Client: The target is a bacterial acylphosphatase: MQRCFVRVSGKVQGVWYRASAKARAQELGLTGYVKNLEDGQVALVLQGAEPAVAQMLDWCAQGPEQAKVDRVFVDDDWGDEIFLDFSVED

The starting binder is a nanobody: QVQLVESGGGLVQPGGSLRLSCAASGFWHSFYAMNWVRQPPGKGLEWVSGISGNGATTVYADSVEGRFTIIRDNDKKMVYLQMTSLKTEDTAVYYCAKDKYYVPTVTGGWFDHEGQGTQVTVSS

Computed backbone of the complex, before any changes:
């Protein structure tokens, strides 16, 4: 079971990024959350099997069709909080 | 603890080939872009090439595009730099660098760890 914090920059708010991210994360069996940040970035916490997290990171770099992803920051030295579902916040 | 160990450097003639290796440990290899940077004698660091966490995206500095190929093997936690058509200006210490990001950028600014380096000398 692996966990990481992810921050995505670019044209990523107002383009259905969070809804699309939830759908993909659920398809991969991941838990955690996705939310918009005040600086225009999207934050995610991804929890699950390493291969599923890696596939989700690849998706995050692409995003939905209207998104234009610039950078995908990853921090895998992130807390020990446990998530039971995957939620959209805000 | 992040550990990166470069190897495969050496002395080679102009036009020759060399393959550098980077063994990585202490982090989830497939979560991060990996990069090669180099330091020519008496100069600062120069970004050479980068590869995304899954290996699908590769980028190269203009000076090496067409001559160098970056490769990763996530199962073995290895990154390679296949160098061909080497020139004397390729002489440098080459470093493998862990990115903070999943995809590489051509700006070469934000590496959080790098190894000890391996010397490449291109000379007749």
């Amino acid at each position: 079971m692996q966990r990481c914090f992810v921050r995505v920059s670019g044209k990523v708010q107002g383009v259905w990024y969070r809804a699309s991210a939830k759908a993909r994360a659920q398809e991969l069996g991941l838990t955690g959350y996705v939310k918009n940040l005040e600086d225009g970035q999207v934050a995610l916490v991804l929890q699950g099997a390493e291969p599923a997290v890696a596939q989700m990171l690849d998706w995050c770099a692409q995003g939905p069709e209207q998104a234009k992803v610039d950078r995908v920051f990853v921090d895998d030295d992130w807390g020990d909080e446990i998530f039971l579902d995957f939620s959209v916040e805000d | 603890q992040v550990q990166l160990v470069e190897s495969g450097g050496g002395l080679v003639q102009p036009g020759g080939s060399l393959r550098l290796s980077c063994a990585a440990s202490g982090f989830w290899h497939s979560f991060y872009a990996m990069n090669w940077v180099r330091q020519p004698p008496g100069k600062g660091l120069e970004w050479v090439s980068g590869i995304s966490g899954n290996g699908a995206t590769t980028v190269y500095a203009d000076s090496v595009e067409g001559r160098f190929t970056i490769i990763r093997d996530n199962d073995k936690k290895m990154v390679y730099l296949q160098m061909t058509s080497l020139k004397t200006e390729d002489t440098a210490v080459y470093y493998c660098a862990k990115d903070k990001y999943y995809v590489p950028t051509v700006t070469g600014g934000w590496f959080d760890h790098e190894g000890q380096g391996t010397q490449v000398t291109v000379s007749s």

Where do they meet?

Consultant: On a target patch formed by a helix carrying Glu50 through Asp58, strand residues Gln2 and Arg71 through Val74, and loop residue Asp76. Binder Phe31 lies between helix and strands, while binder Lys100 and Tyr102 form backbone-to-backbone hydrogen bonds with target Val74 and Val72. Numbering is sequential along each chain, without an antibody scheme. Every structure and binding effect we discuss is computed, not measured.

Client: The first trial makes Trp28→Met and Tyr101→Leu in the binder. Trp28 hydrogen-bonds to target Gln2 and touches Glu50 and Asp76; Tyr101 lies along target Arg71, Val72 and Phe73. Would the variant bind better or worse?

Consultant: Better than the start, by prediction, so it becomes the baseline for further substitutions. Met28 keeps the same neighbours, trading the Gln2 bond for one from its backbone to target Asp76. Leu101 still covers target Arg71 and Phe73, and binder Trp110 reaches Phe73. Slimmer hydrophobic side chains may fit better, but neither substitution can be credited alone.

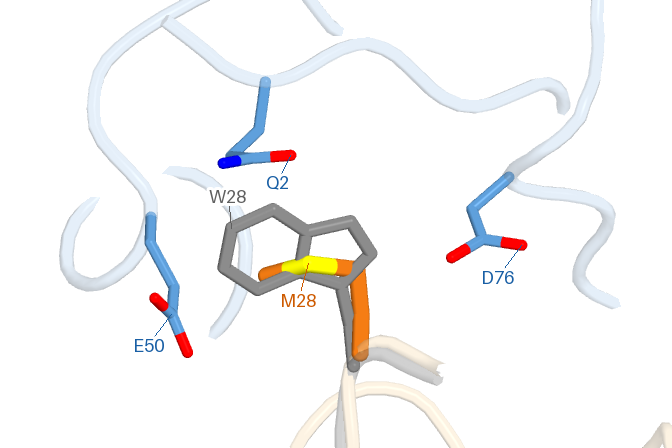
Trp28→Met beside target Gln2, Glu50 and Asp76, with the old side chain gray, the new one orange and target residues blue. Dashes in these pictures mark polar contacts in a single prediction; the description keeps to bonds found in a majority of the models.

Client: Next come His29→Phe and Tyr32→His. His29 has no lasting target contact; Tyr32 touches target Val74 and hydrogen-bonds to Asp76's side chain and backbone. Is binding up, down or flat?

Consultant: Up, in the prediction, and both join the baseline. Phe29 also lacks a steady partner, while His32 retains target Val74 and the Asp76 side-chain bond. Binder Tyr102 gains a hydrogen bond to target Asp58, and binder Phe31 leaves Asp76. The smaller ring at 32 may let the interface settle differently, though Phe29 could contribute indirectly.

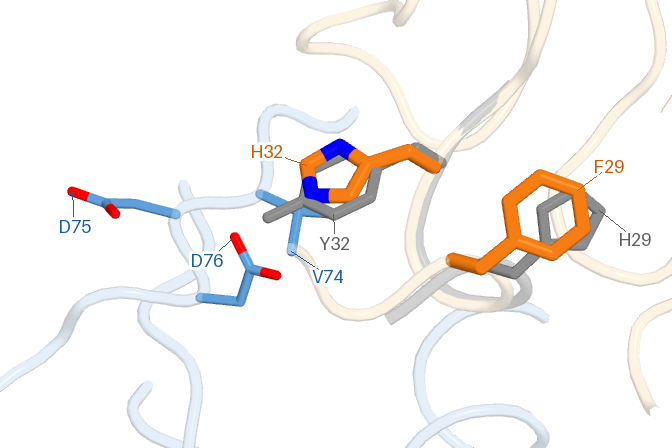
Tyr32→His and His29→Phe, with target Val74, Asp75 and Asp76.

Client: Would Leu101→Arg, replacing the leucine against target Arg71 and Phe73, make binding weaker or stronger?

Consultant: Much weaker, the prediction says, so leucine stays. Arg101 still touches target Phe73 but brings its positive charge close to target Arg71, making repulsion the likely cause. Binder Tyr102 also loses its bond to target Asp58.

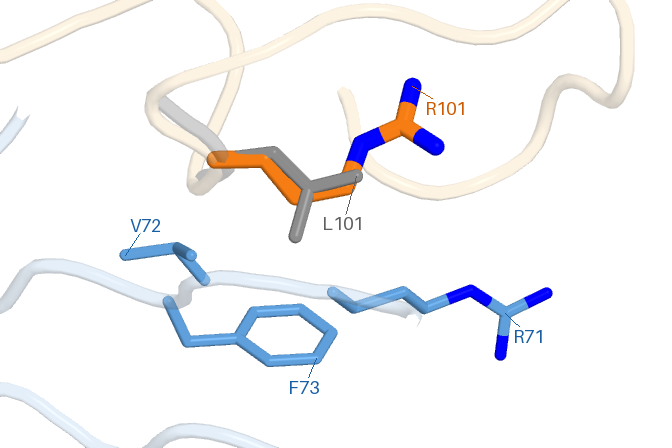
Leu101→Arg, with target Arg71, Val72 and Phe73.

Client: Take Asn54→Arg with Lys100→Trp. Asn54 hydrogen-bonds to target Asp58, and Lys100 pairs backbones with target Val74. Better or worse?

Consultant: Predicted to be far worse than the baseline, which stands. The variant has no reliable placement on the target, so new contacts cannot be read. Either larger side chain might crowd an existing hydrogen bond.

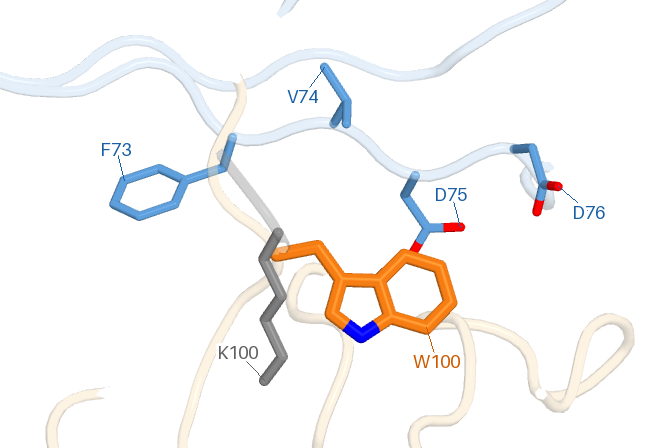
Lys100→Trp, with target Phe73, Val74, Asp75 and Asp76.

Client: Binder Ser30 hydrogen-bonds to target Glu50, while binder His32 touches target Val74 and bonds to Asp76. Up, down or flat after Ser30→Asp and His32→Pro?

Consultant: Sharply down, as computed, and neither is kept. The bound arrangement is uncertain, but aspartate could repel target Glu50, and proline cannot supply histidine's hydrogen bond.

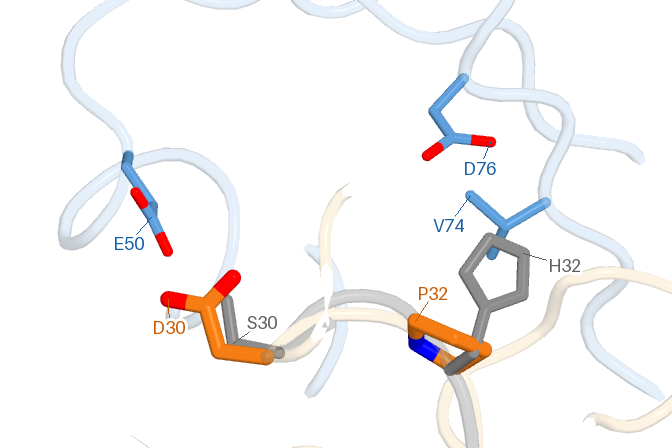
His32→Pro and Ser30→Asp laid onto the earlier design's pose, with target Glu50, Val74 and Asp76.

Client: What about Phe31→Gln with Leu101→Phe? Phe31 nestles among target Gln2, Cys4, Glu50, Val53 and Leu57; Leu101 covers target Arg71 and Phe73. Weaker or stronger?

Consultant: Much weaker is the expectation, so the baseline holds. No trustworthy complex emerges. Polar glutamine probably suits that largely hydrophobic pocket poorly, though the ring at 101 may share the blame.

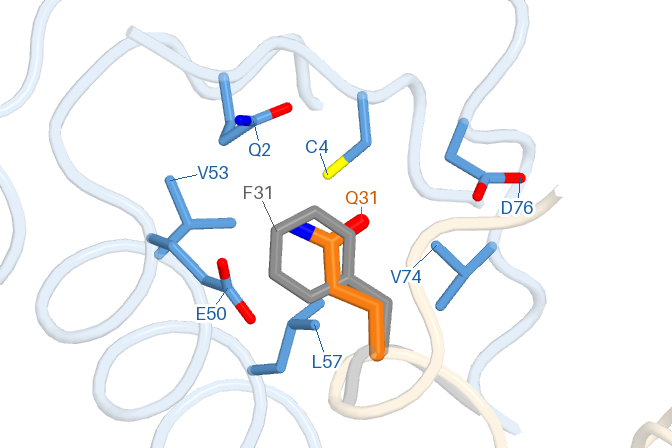
Phe31→Gln laid onto the earlier design's pose, with target residues including Cys4, Val53 and Leu57.

Client: Thr105→Pro changes a residue that only grazes target Arg71. Would it bind better or worse?

Consultant: Better, as modelled, and Pro105 enters the baseline. It too just brushes Arg71. Binder His32 now rests against target Asp76, while binder Trp110 leaves target Phe73. These shifts explain little; proline may help by restricting the loop to a shape suited to binding.

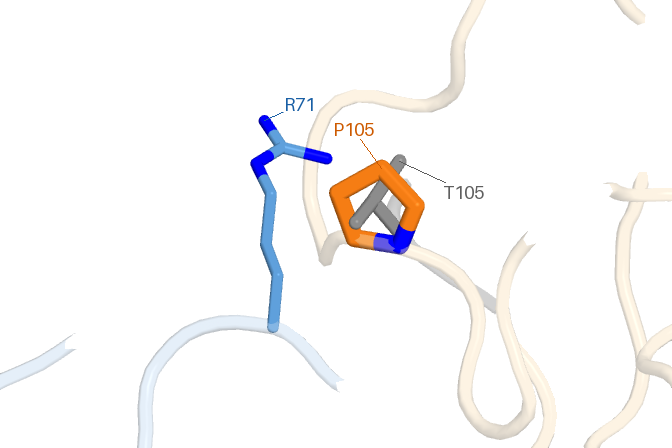
Thr105→Pro, with target Arg71.

Client: Now Pro105→Gly and Thr107→Ser. Pro105 has that light touch on target Arg71, and Thr107 has no regular partner. Up, down or flat?

Consultant: Predicted binding goes down, so both are dropped. Neither new residue holds a target contact. Glycine's flexibility fits the idea that this loop benefits from stiffness, although the serine's effect cannot be separated.

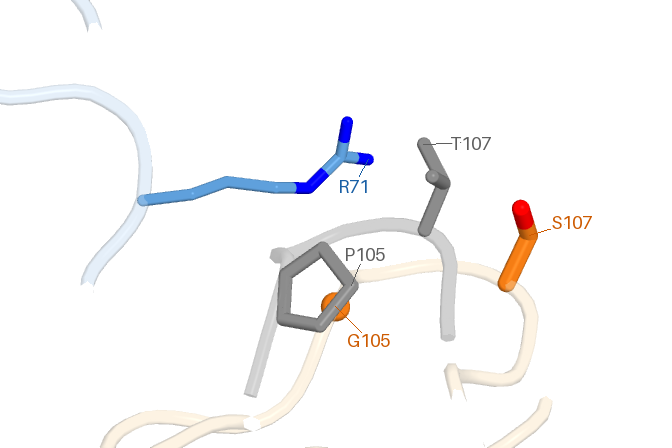
Pro105→Gly and Thr107→Ser, with target Arg71.

Client: Consider Phe27→Leu and Tyr102→Leu. Phe27 skims target Asp76. Tyr102 lies against target Leu57, hydrogen-bonds to Asp58 and pairs backbones with Val72. Weaker or stronger?

Consultant: Weaker, by prediction, leaving the baseline unchanged. Leu102 keeps target Leu57 and the backbone pairing but loses Asp58. Leu27 lightly touches target Asp76 and Trp78, and binder Met28 shifts from target Glu50 to Trp78. Losing tyrosine's reach and hydroxyl is a plausible cost, though it is not isolated.

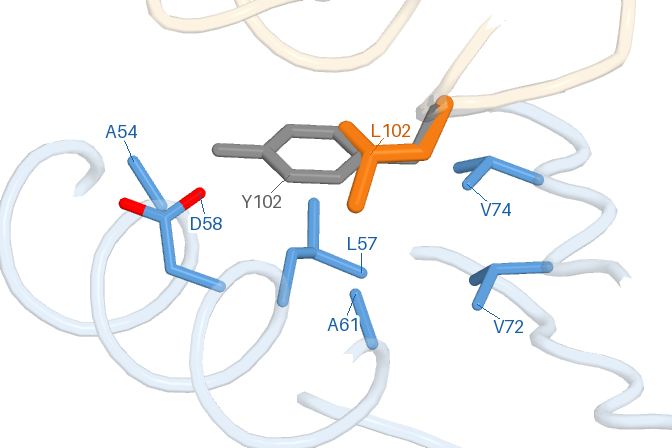
Tyr102→Leu, with target residues including Leu57, Asp58 and Val72.

Client: Suppose Met28→Phe accompanies Leu101→Arg. Met28 touches target Gln2, Glu50 and Asp76, and Leu101 touches target Arg71 and Phe73. Better or worse?

Consultant: Far worse in the prediction; neither carries forward. Phe28 exchanges target Glu50 for Trp78, and Arg101 again sits near target Arg71. The arginine was very costly alone, so this says little about Phe28.

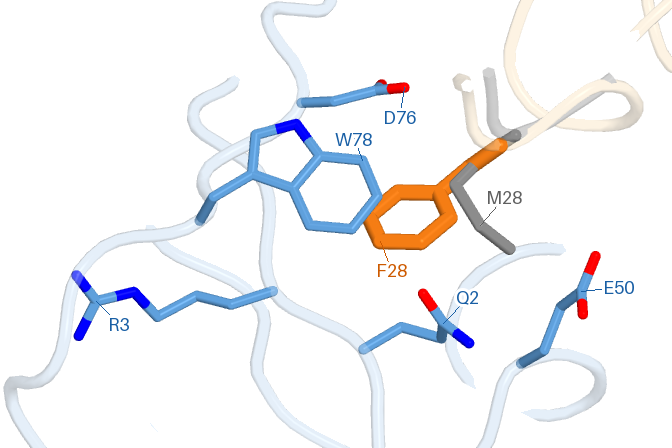
Met28→Phe, with target Gln2, Arg3, Glu50, Asp76 and Trp78.

Client: Val106→Pro alters a residue with no persistent target contact. Up, down or flat?

Consultant: Up, as computed, and the baseline takes Pro106. It makes no steady contact either, so the interface offers no explanation. A proline beside binder Pro105 may further reduce the freedom the loop must give up on binding.

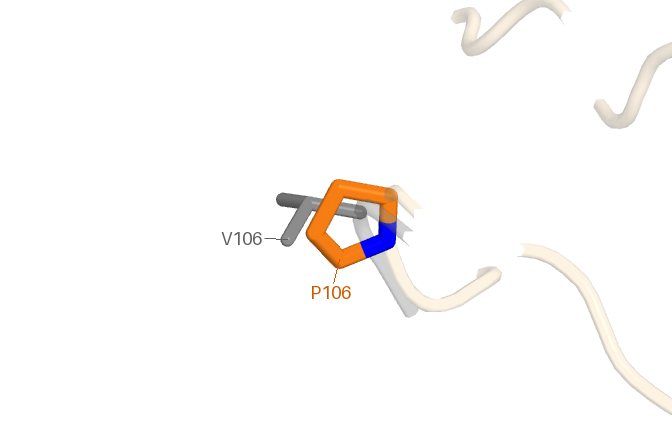
Val106→Pro, with no target residue close enough to be drawn.

Client: Next are Lys98→Arg and Leu101→Tyr. Lys98 scarcely reaches target Asp76, while Leu101 rests on target Arg71 and Phe73. Weaker or stronger?

Consultant: Much weaker, as modelled, so both are set aside. Yet Arg98 forms a salt bridge with target Asp76, and Tyr101 keeps leucine's partners. The contacts do not explain the loss, and they show that a new salt bridge is no guarantee of improvement.

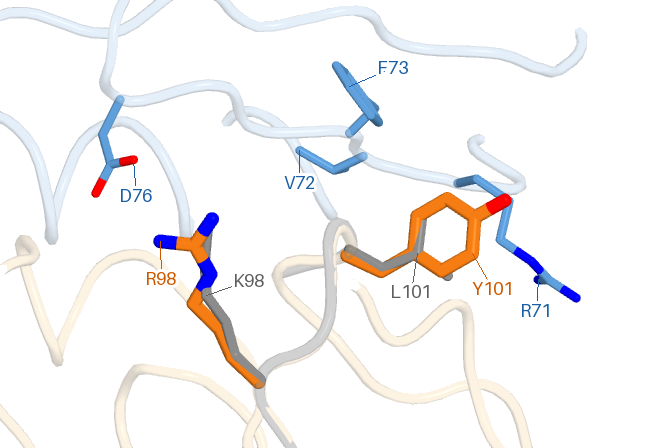
Leu101→Tyr and Lys98→Arg, with target Arg71, Val72, Phe73 and Asp76.

Client: How about Met28→Tyr and Pro105→Tyr? Met28 sits against target Gln2, Glu50 and Asp76, and Pro105 grazes target Arg71. Better or worse?

Consultant: Predicted to be worse, and the baseline stays. Tyr28 trades target Glu50 for Trp78. Tyr105 hydrogen-bonds to target Asp70 and leans on Arg71, but target Asp58 loses its packing with binder Asn54 and its bond to binder Tyr102. The gains may not repay those losses or the removal of proline.

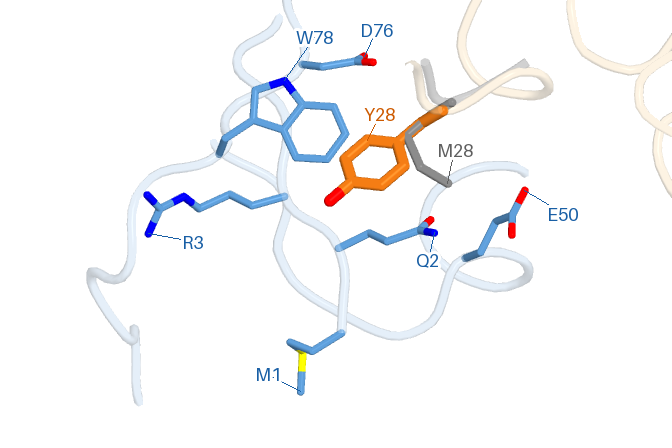
Met28→Tyr, with target residues including Gln2, Glu50, Asp76 and Trp78.

Client: Lys100→Leu and Tyr102→Trp change the residues that pair backbones with target Val74 and Val72. Tyr102 also contacts target Leu57 and Asp58. Up, down or flat?

Consultant: Steeply down, by prediction, so neither is adopted. The binder cannot be placed with confidence. Tryptophan may be too bulky between helix and strand, but Leu100 could also be responsible.

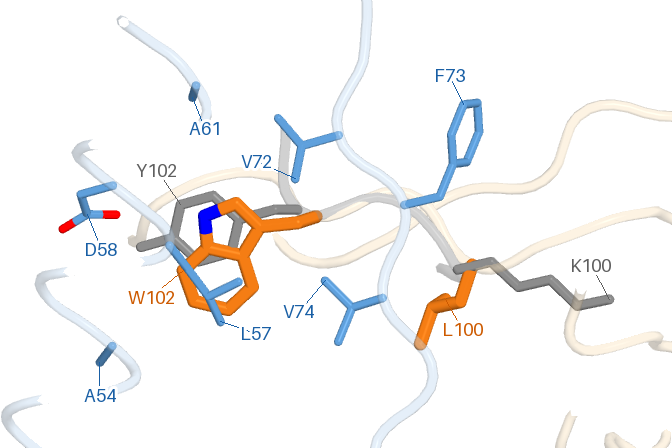
Tyr102→Trp and Lys100→Leu, with target residues including Leu57, Asp58, Val72 and Val74.

Client: And Lys100→Leu with Phe27→His? Lys100 has its backbone bond to target Val74, and Phe27 only brushes target Asp76. Weaker or stronger?

Consultant: Expected to be much weaker; the baseline remains. Leu100 keeps the bond and adds contact with target Phe73, while His27 has no steady partner. Binder Met28 and Ser30 lose their contacts with target Glu50, and Met28 loses its bond to target Asp76. Phe27 may support that loop, though both variants containing Leu100 fare badly.

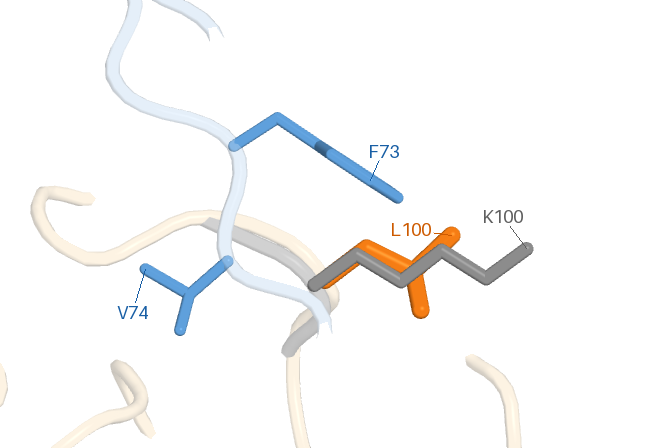
Lys100→Leu, with target Phe73 and Val74.

Client: Phe31→Ile comes alone, replacing the ring among target Gln2, Cys4, Glu50, Val53, Ala54 and Leu57. Better or worse?

Consultant: Far worse, as computed, so Phe31 stays. Ile31 touches target Cys4, Leu57 and Val74 but misses Gln2, Glu50, Val53 and Ala54. Hydrophobicity alone seems insufficient: the pocket probably needs the ring's length and flat surface.

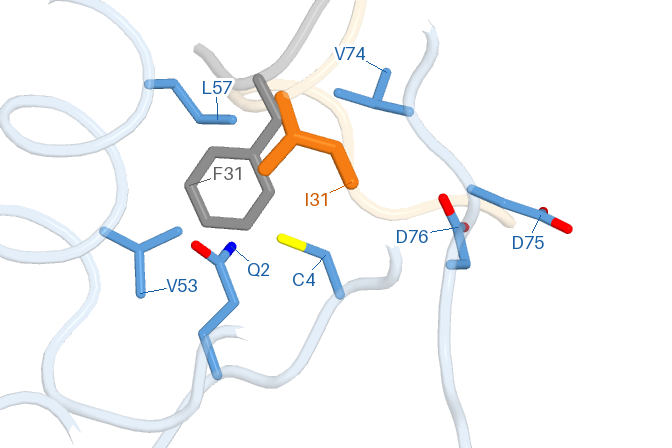
Phe31→Ile, with target residues including Gln2, Cys4, Val53, Leu57 and Val74.

Client: Leu101→Asn puts an amide where leucine meets target Arg71 and Phe73. Up, down or flat?

Consultant: Down, in the prediction, and leucine is retained. Asn101 touches target Arg71 and Val72 and hydrogen-bonds to Phe73's backbone, but no longer packs against that residue. Binder Ser30 and Tyr102 lose their bonds to target Glu50 and Asp58. Nonpolar cover for Phe73 appears worth more than the new bond.

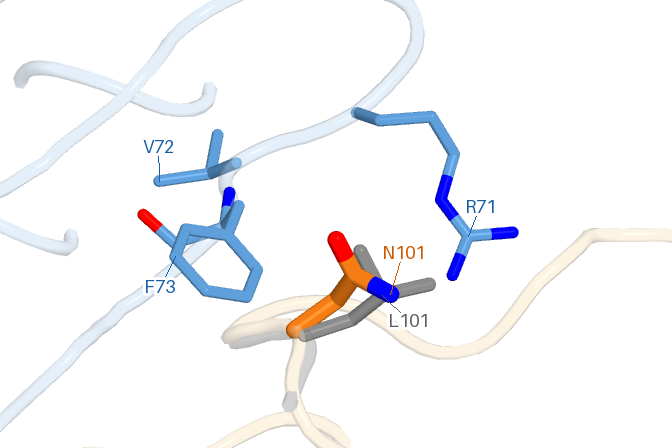
Leu101→Asn, with target Arg71, Val72 and Phe73.

Client: Which design ranks best overall?

Consultant: The one carrying Trp28→Met, His29→Phe, Tyr32→His, Tyr101→Leu, Thr105→Pro and Val106→Pro: QVQLVESGGGLVQPGGSLRLSCAASGFMFSFHAMNWVRQPPGKGLEWVSGISGNGATTVYADSVEGRFTIIRDNDKKMVYLQMTSLKTEDTAVYYCAKDKLYVPPPTGGWFDHEGQGTQVTVSS

It is predicted to bind far better than the start, with a confidently modelled interface.

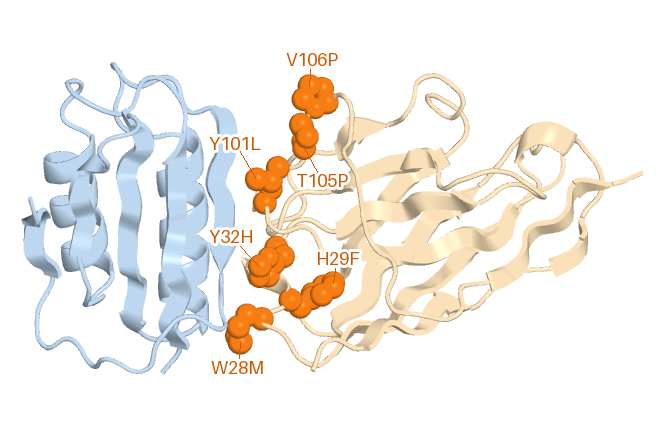
The whole final complex, with the target pale blue, the binder pale orange and side chains that differ from the start as orange spheres.

Client: What does this target want from a binder?

Consultant: The predictions favor phenylalanine at binder position 31, filling the pocket by target Cys4, Val53 and Leu57, and a compact, nonpolar leucine at 101 over target Arg71 and Phe73. They also favor prolines at 105 and 106, probably for loop shape. Single substitutions support each of these.

With less certainty, they favor keeping binder Lys100 and Tyr102 paired with the target strand, and flexible Met28 against target Gln2, Glu50 and Asp76. The target's acidic residues appear to suit hydrogen-bond donors: binder Ser30 for Glu50, His32 for Asp76, and Asn54 and Tyr102 for Asp58.

They argue against positive charge or a small polar side chain at 101, and against giving up the ring at 31. Bulkier residues at 54, 100 or 102 deserve caution, as does any new contact that comes at the expense of existing hydrogen bonds.